Minibinder mutations at an acidic site on Nisaea TsaE

The site posed the problem of covering a few hydrophobic side chains that lie among many carboxylates. Acidic groups are costly to strip of water, so a binder to such a surface has to pack against the nonpolar patches while accommodating the charges around them. The target was the tRNA threonylcarbamoyladenosine biosynthesis protein TsaE from Nisaea, and the binder was a helical minibinder of 78 residues. All structures and all effects on binding described here came from prediction, and none from experiment.

Target sequence: MSESLAAAGLHIAGQEETEALAWICADLAGPGSCFLLSGGLGAGKSTFARAFIRYLLGDDEEVPSPTFTLVQQYGPFDKGGQEVEIWHADLYRIGDPDEILELGLDEAFETAICLVEWPDRLGSFAPPDAVVLHFEICDGDPAEDGERAVALSLPERLRPDYEEAFDEAVFDVVWIE

Starting binder sequence: MSEEKRREKYELYLEVARSAAYRKLRRNKKFRKLSPEQQQWLYDVVDEILAEGGKKNISPRALYNYIVPLIEYLVENL

This is the structural model for those sequences.
Amino acid sequence: MSESLAAAGLHIAGQEETEALAWICADLAGPGSCFLLSGGLGAGKSTFARAFIRYLLGDDEEVPSPTFTLVQQYGPFDKGGQEVEIWHADLYRIGDPDEILELGLDEAFETAICLVEWPDRLGSFAPPDAVVLHFEICDGDPAEDGERAVALSLPERLRPDYEEAFDEAVFDVVWIE
Amino acid sequence: MSEEKRREKYELYLEVARSAAYRKLRRNKKFRKLSPEQQQWLYDVVDEILAEGGKKNISPRALYNYIVPLIEYLVENL
């Protein structure tokens, strides 16, 4: 049985909008939430992940890149009466899909909040109900550096909560009907 | 949610509204043909409305919805 998905596009003019997007996702996340972050180097994935983690754990939280460690774990901490962990994974260096099992990511997908960079390496391990964010650098106006387009995919059941949060945050979101 | 966190979100969302309004201006062909001084004046209009709205705790969405038709009108009539 496949998950029924909603898709949308949004534009990010600068780092404040990346931070706002991360805060929205963090507010709506709970145990078993998975965020798949794709896009090239420098596209905004790590900025999103850092903002997400600091929003939940505090501005002074060290968020080192997991490029070499593959996974960084945060928590446990209380969120909405539940004890949760955050797992921040960067799968760029994964050579063998069996390493997903050795890292324990398959179990983390069921119990933790997961932020996964370079998710193509997950193959069939990718949760079908993940929120997918694809970041792409775009330069529309020459006077404006750092603009991004984000392609979003998420389960249809989540769309009303995300749509309300995007409206409050003044995001200009285009849903694909 | 704490009052401090609520205030931080409000201020962040005001910055998103500023960026979105600036984007509306930059995508307008008539705006692109205005003098640098006229362009700066329109940015200043956006900034002033957001600053005054922020003092009154008006929602960032409501401020944005007011700003966009206003700046579109101003661009057409400069």

In the starting model, the binder's first helix ran across the target, from Tyr55 and Trp23 at one end to Val170 and His11 at the other. The binder's fourth helix added Arg61 and Tyr64, which met the target near its C-terminus. Each mutant carried a single mutation and was compared with the incumbent, the best design up to that point.

Mutant 1. E15P, in the binder's first helix, was predicted to bind far more weakly than the starting design. Proline touched the target's Glu16, as the glutamate had, but the pose shifted. Binder Lys5 left target Tyr55 and binder Glu8 left target Trp23, while binder Leu12, Tyr13 and Val16 picked up target Tyr55, Ile24 and Ala169, respectively. Proline lacks the amide hydrogen that a helical backbone needs, so it probably distorted the helix carrying most of the interface.

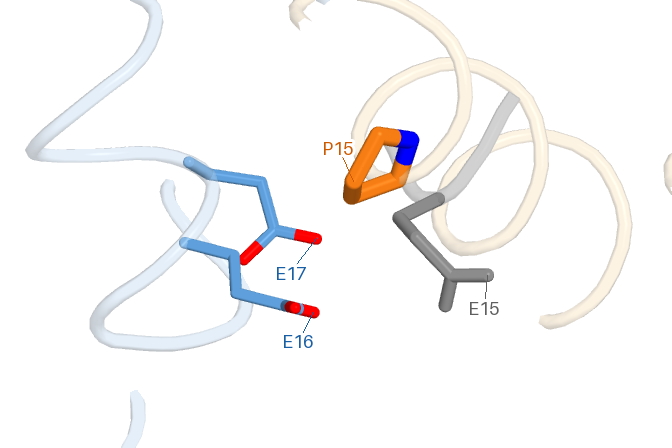
E15P beside target Glu16 and Glu17, with the old side chain in gray, the new one in orange and target residues in blue. Only one of the repeated predictions is pictured each time, with dashes for its possible hydrogen bonds; the discussion ignores those that don't recur across predictions.

Mutant 2. With Y64V, in the fourth helix, predicted affinity fell. Valine still reached the target's Val170, on which the tyrosine had rested. Elsewhere, binder Arg61 stopped packing against target Asp167, and binder Arg23 gained a salt bridge to target Asp172. A short, branched side chain offers less surface than an aromatic ring, and it may have given less support to Arg61, one helical turn away.

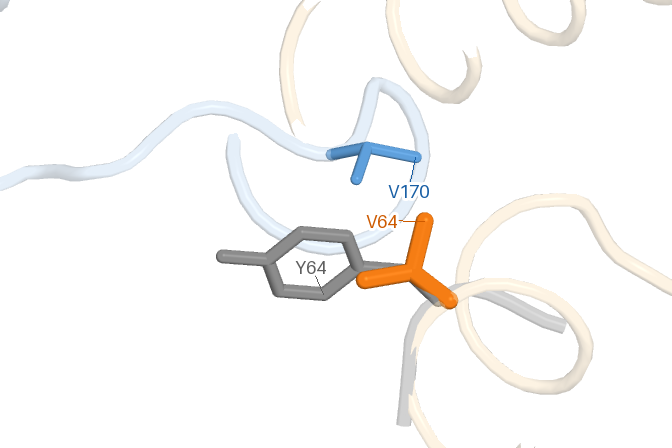
Y64V and the target's Val170.

Mutant 3. Y13D made the binder much less likely to bind, by the model. Tyr13, on the first helix, had lain against the target's Ala20, Glu168 and Ala169, and the aspartate mutant could not be placed on the target with confidence. The mutation removed a broad ring from two small nonpolar residues and introduced a negative charge near a glutamate. Either change could have accounted for the loss.

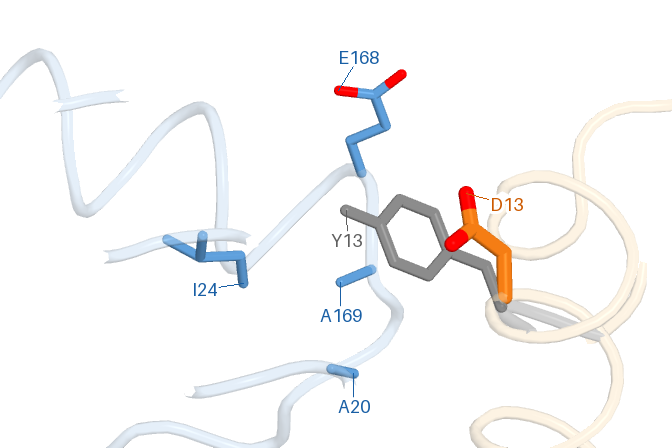
Y13D, superimposed on the incumbent's pose, with target Ala20, Ile24, Glu168 and Ala169.

Mutant 4. K5W, near the start of the first helix, was predicted to destabilize the complex. Lysine had packed against the target's Tyr55. Tryptophan kept that contact and added target Trp23, and binder Arg27 formed a salt bridge with target Glu147. These gains did not explain the outcome, although giving up a positive charge facing so acidic a protein may have outweighed the extra aromatic packing.

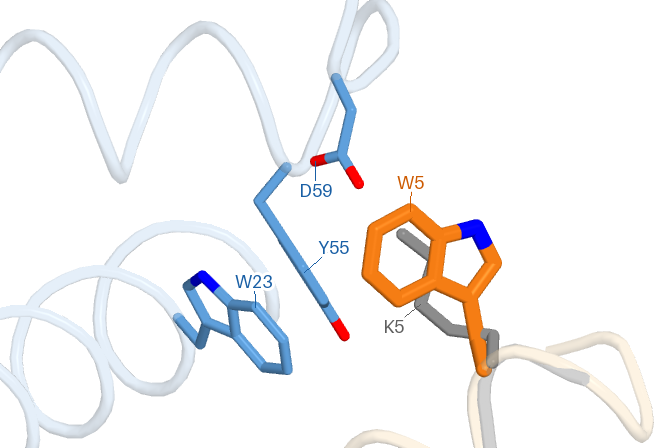
K5W with the target's Trp23, Tyr55 and Asp59.

Mutant 5. Predicted affinity was far lower for R61Q. From the fourth helix, the arginine had hydrogen-bonded to the backbone of target Asp167 and Phe171, packed against Asp167 and Val170, and formed a salt bridge with Asp167. Glutamine retained only the packing on Asp167. It can donate hydrogen bonds, but it is shorter and neutral, and it apparently could not replace a guanidinium group that served both backbone and carboxylate.

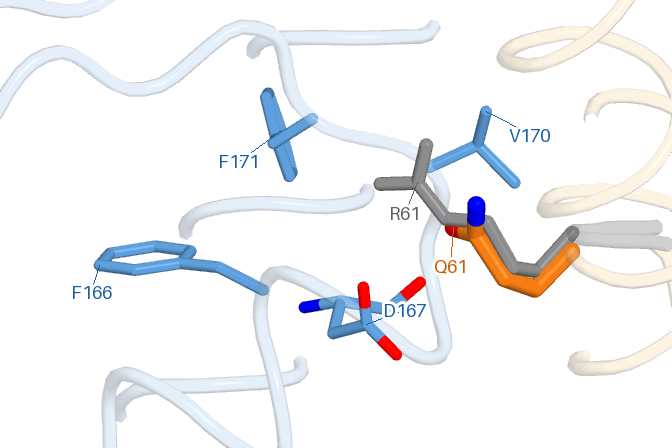
R61Q among target Phe166, Asp167, Val170 and Phe171.

Mutant 6. Y64M lowered predicted affinity sharply. Methionine, like tyrosine, contacted the target's Val170, but binder Val16 lost its hold on that residue and binder Arg61 lost its hydrogen bond to the backbone of target Phe171. Both replacements at position 64 had thus kept the direct contact while costing Arg61 an interaction. This suggested that the rigid tyrosine helped to organize its neighbors, which a hydrophobic side chain alone did not do.

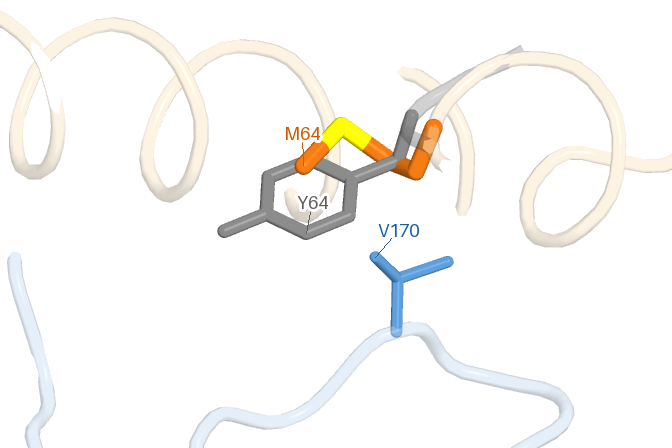
Y64M and the target's Val170.

Mutant 7. A20F, in the first helix, was predicted to bind more tightly. The alanine had only grazed the target's Glu17 and Val170, whereas phenylalanine packed against both and extended to target His11, Ala13 and Phe171. Binder Val16 traded target Val170 for Glu16, and binder Arg61 gained a salt bridge to target Asp172. The ring seemed to fill a largely nonpolar space that a methyl group had left open. This mutant became the incumbent, and A20F was carried forward.

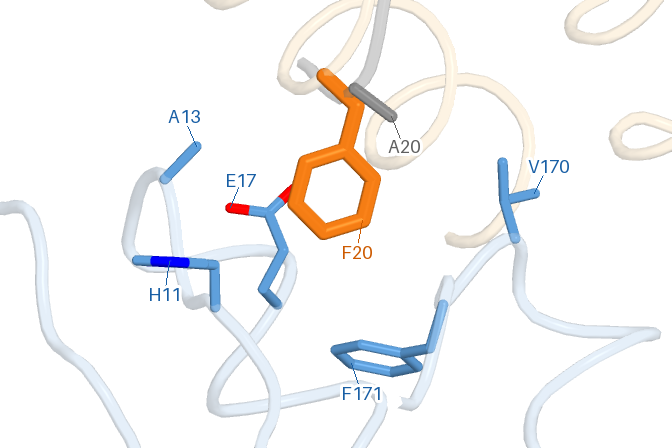
A20F among target His11, Ala13, Glu17, Val170 and Phe171.

Mutant 8. R32M left predicted affinity essentially unchanged. Position 32 lay in the binder's second helix, and neither arginine nor methionine made a lasting contact with the target. A positive charge away from the interface appeared to matter little here, even against an acidic protein. The incumbent kept Arg32.

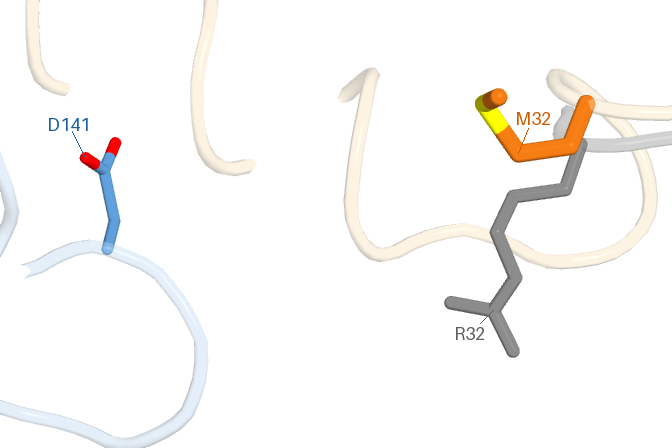
R32M shown with the target's Asp141.

Mutant 9. The model judged K9D far less likely to bind. Lys9, in the first helix, had packed against the target's Trp23 and formed a salt bridge with its Asp27. No reliable pose emerged for the mutant. Aspartate is too short to supply much packing, and in the old pose it would have turned the attraction to Asp27 into a repulsion.

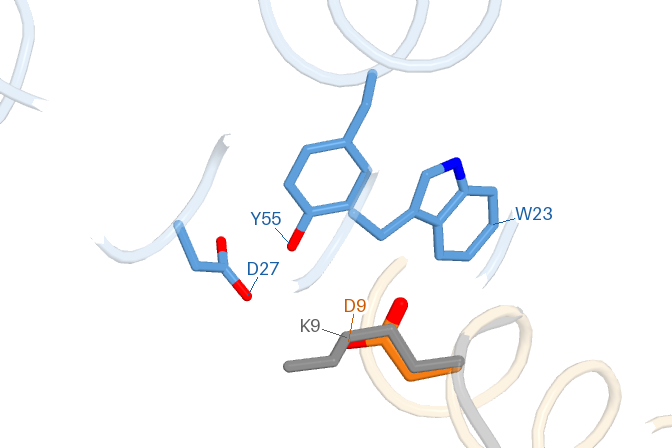
K9D, superimposed on the incumbent's pose, with target Trp23, Asp27 and Tyr55.

Mutant 10. Predicted affinity rose with E15K. The binder's glutamate had packed against the target's Glu16, which held two negative charges close together. Lysine kept the packing and removed that conflict. No new salt bridge appeared, so relief of repulsion was the likeliest source of the gain. Proline had also removed the charge, but lysine could do so while remaining well suited to a helix. E15K joined A20F in the new incumbent.

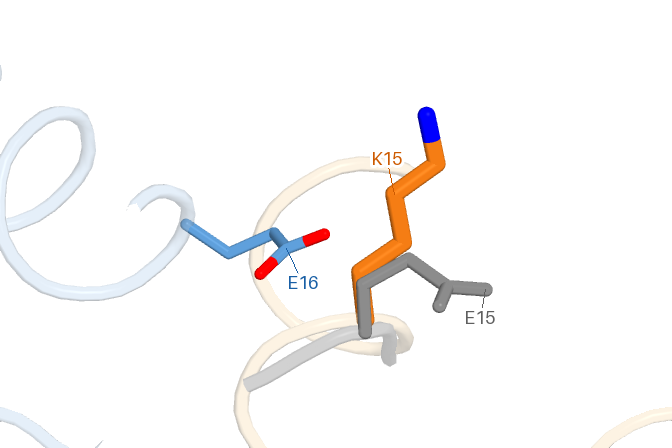
E15K beside the target's Glu16.

Mutant 11. R23L was predicted to weaken binding greatly. In the incumbent, this first-helix arginine hydrogen-bonded to the target's His11, packed against His11, Ala13 and Glu147, and formed a salt bridge with Glu147. With leucine, the model found no convincing placement for the binder. Leucine can mimic some of the nonpolar stem of arginine but none of its polar tip, which was probably what this end of the site needed.

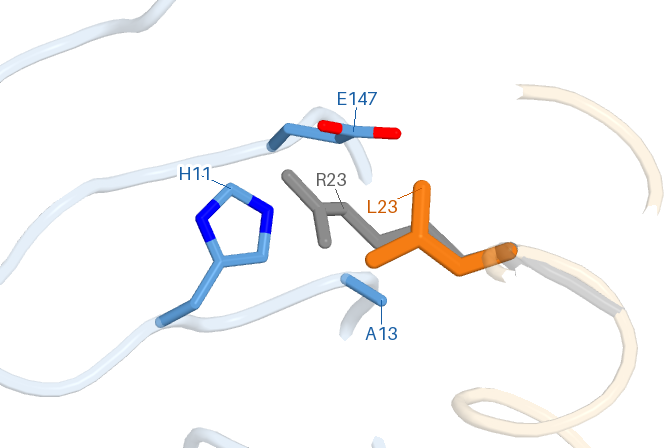
R23L, superimposed on the incumbent's pose, with target His11, Ala13 and Glu147.

Mutant 12. For K9W, predicted affinity dropped steeply. The lysine had lain against the target's Trp23 and Tyr55 while pairing with Asp27, and the tryptophan mutant had no dependable pose. An indole might seem a good partner for two aromatic residues, but it is bulky and cannot form the salt bridge. Taken with K9D, the result pointed to a need for a slender chain ending in a positive charge.

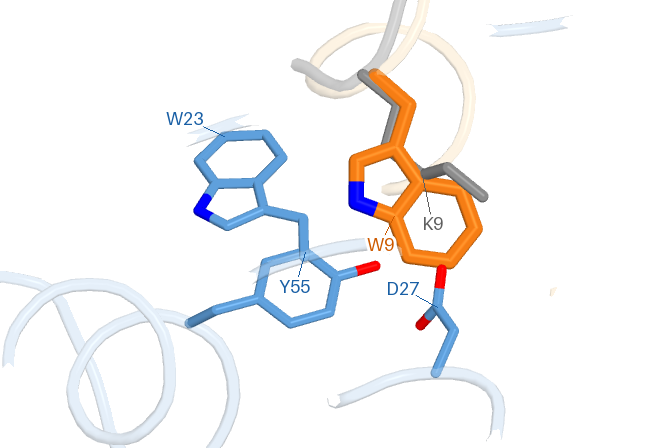
K9W, superimposed on the incumbent's pose, with target Trp23, Asp27 and Tyr55.

Mutant 13. A17D was predicted to destabilize the complex severely. Ala17, in the first helix, had sat against the target's Val170, and the model could not settle on a pose once it was replaced. In the incumbent's arrangement, aspartate would have pressed a larger, charged group against a hydrophobic side chain, presumably losing water with nothing in return.

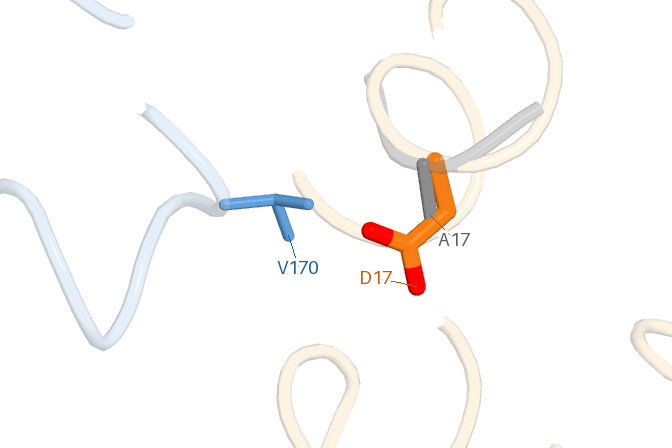
A17D, superimposed on the incumbent's pose, with target Val170.

Mutant 14. R61A was much less likely to bind than the incumbent, according to the model. By this stage the arginine formed salt bridges with both Asp167 and Asp172 of the target, in addition to its backbone hydrogen bonds and packing. The position of the alanine mutant on the target was uncertain. A methyl group could supply none of the polar interactions, which supported the view of Arg61 as an anchor for the fourth helix.

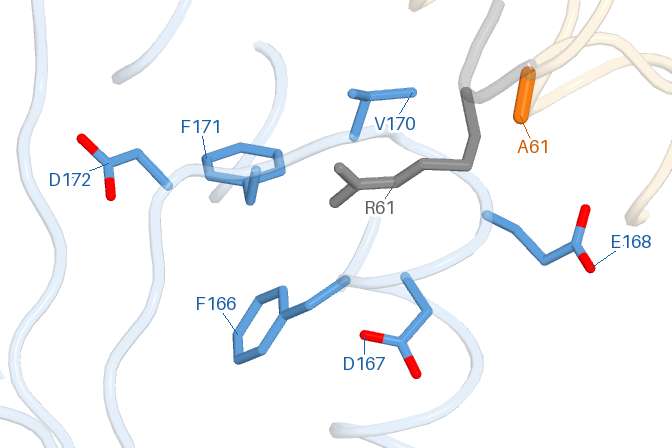
R61A with the target's Phe166, Asp167, Glu168, Val170, Phe171 and Asp172.

Mutant 15. K15R was predicted to bind about as tightly as the incumbent. Arginine packed against the target's Glu16 just as lysine had. Either basic residue seemed to serve, as expected if the earlier benefit came from removing a like charge while preserving the helix. Lys15 was retained.

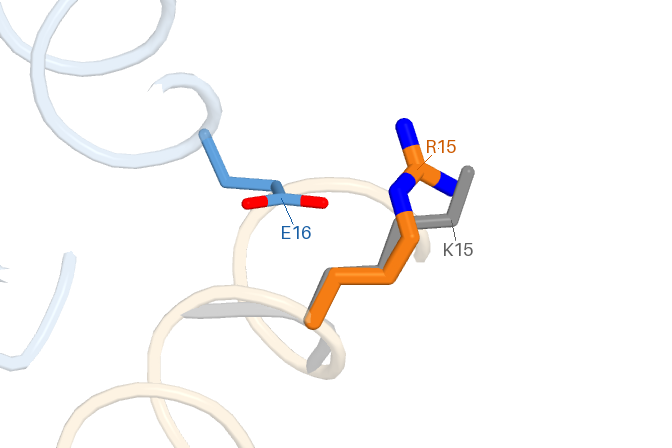
K15R beside the target's Glu16.

Mutant 16. E8I brought a large fall in predicted affinity. Glu8, in the first helix, had packed against the target's Trp23 while lying near the like charge of target Asp59. Isoleucine removed that charge but kept no consistent contact with the target. Any electrostatic relief was apparently outweighed, perhaps because the branched side chain did not reproduce the fit of glutamate against the indole.

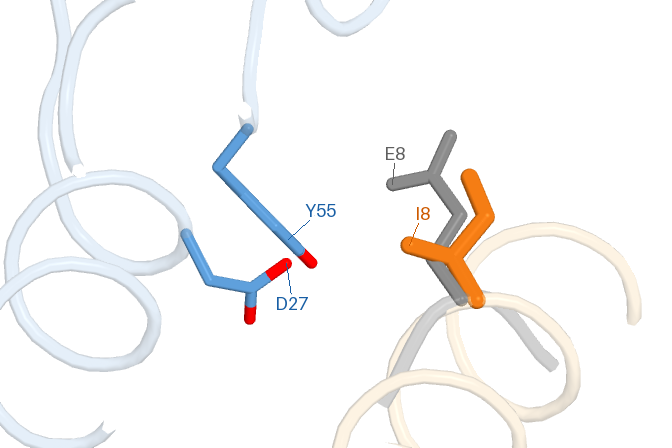
E8I with target Asp27 and Tyr55, the incumbent binder being superimposed on the mutant's pose.

Mutant 17. E8A, too, was predicted to bind far more weakly. The glutamate had rested on target Trp23, and with alanine the model gave no trustworthy pose. Alanine is unbranched and favors helices, so branching could not explain both results at position 8. Loss of the Trp23 contact may have been the common cause, though the contacts did not fully account for effects this large.

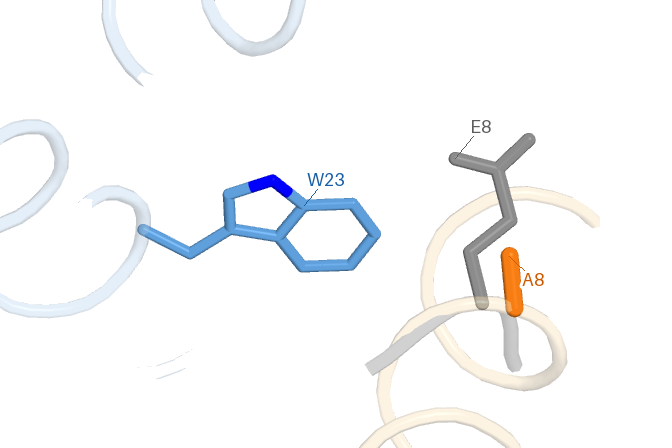
E8A, superimposed on the incumbent's pose, with target Trp23.

Mutant 18. With R61F, predicted affinity was far lower, and the model was unsure where the binder sat. Phenylalanine offered bulk that might have covered the target's Val170, but it could neither hydrogen-bond to the backbone of Asp167 and Phe171 nor pair with Asp167 and Asp172. Polar, small and aromatic replacements had all fared poorly here, which implied that the charge, reach and hydrogen bonding of arginine were needed together.

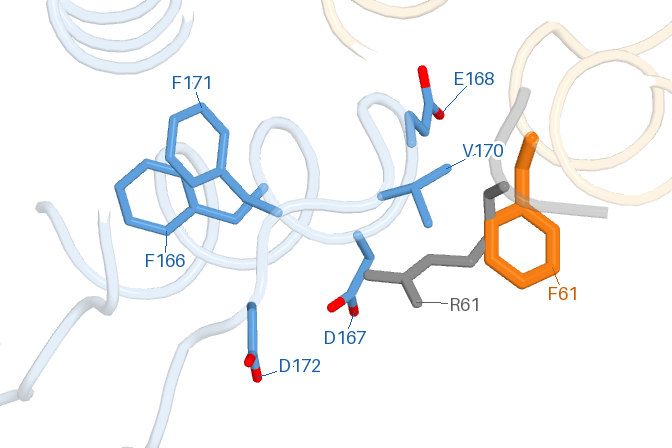
R61F with the target's Phe166, Asp167, Glu168, Val170, Phe171 and Asp172.

The best design overall was mutant 10, which carried A20F and E15K. It was predicted to bind far more tightly than the starting design, and its interface was modelled with confidence.

Final binder sequence: MSEEKRREKYELYLKVARSFAYRKLRRNKKFRKLSPEQQQWLYDVVDEILAEGGKKNISPRALYNYIVPLIEYLVENL

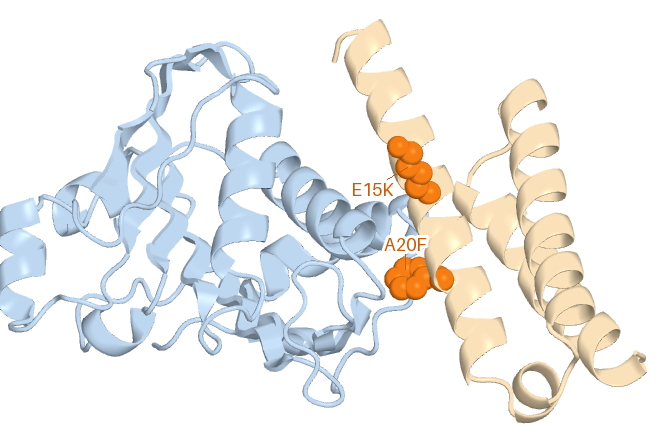
The whole final complex, with the target in pale blue, the binder in pale orange and the side chains that differ from the start as orange spheres.

The predictions favored an intact first helix that set nonpolar side chains against the middle of the site. On the binder, that meant an aromatic ring at position 20 to fill the space beside target Val170 and Phe171, a small nonpolar residue at 17 against Val170, and tyrosine at 13 over target Ala20 and Ala169. Tyrosine was also preferred at 64, on the fourth helix. Binder Leu12 and Val16 added packing but were not varied.

Around this core, the model favored long basic side chains with specific partners: binder Arg61 for target Asp167, Asp172 and the nearby backbone, Arg23 for target His11 and Glu147, and Lys9 for target Asp27 and the adjacent aromatic rings. Lysine was preferred to tryptophan at binder position 5, and lysine or arginine suited position 15, opposite target Glu16. The changes to avoid, by these predictions, were proline within the first helix, aspartate at 9, 13 or 17, and neutral replacements for the anchoring basic residues. Removing an acid was not always favored either, since binder Glu8 on target Trp23 did much better than isoleucine or alanine despite a like charge nearby.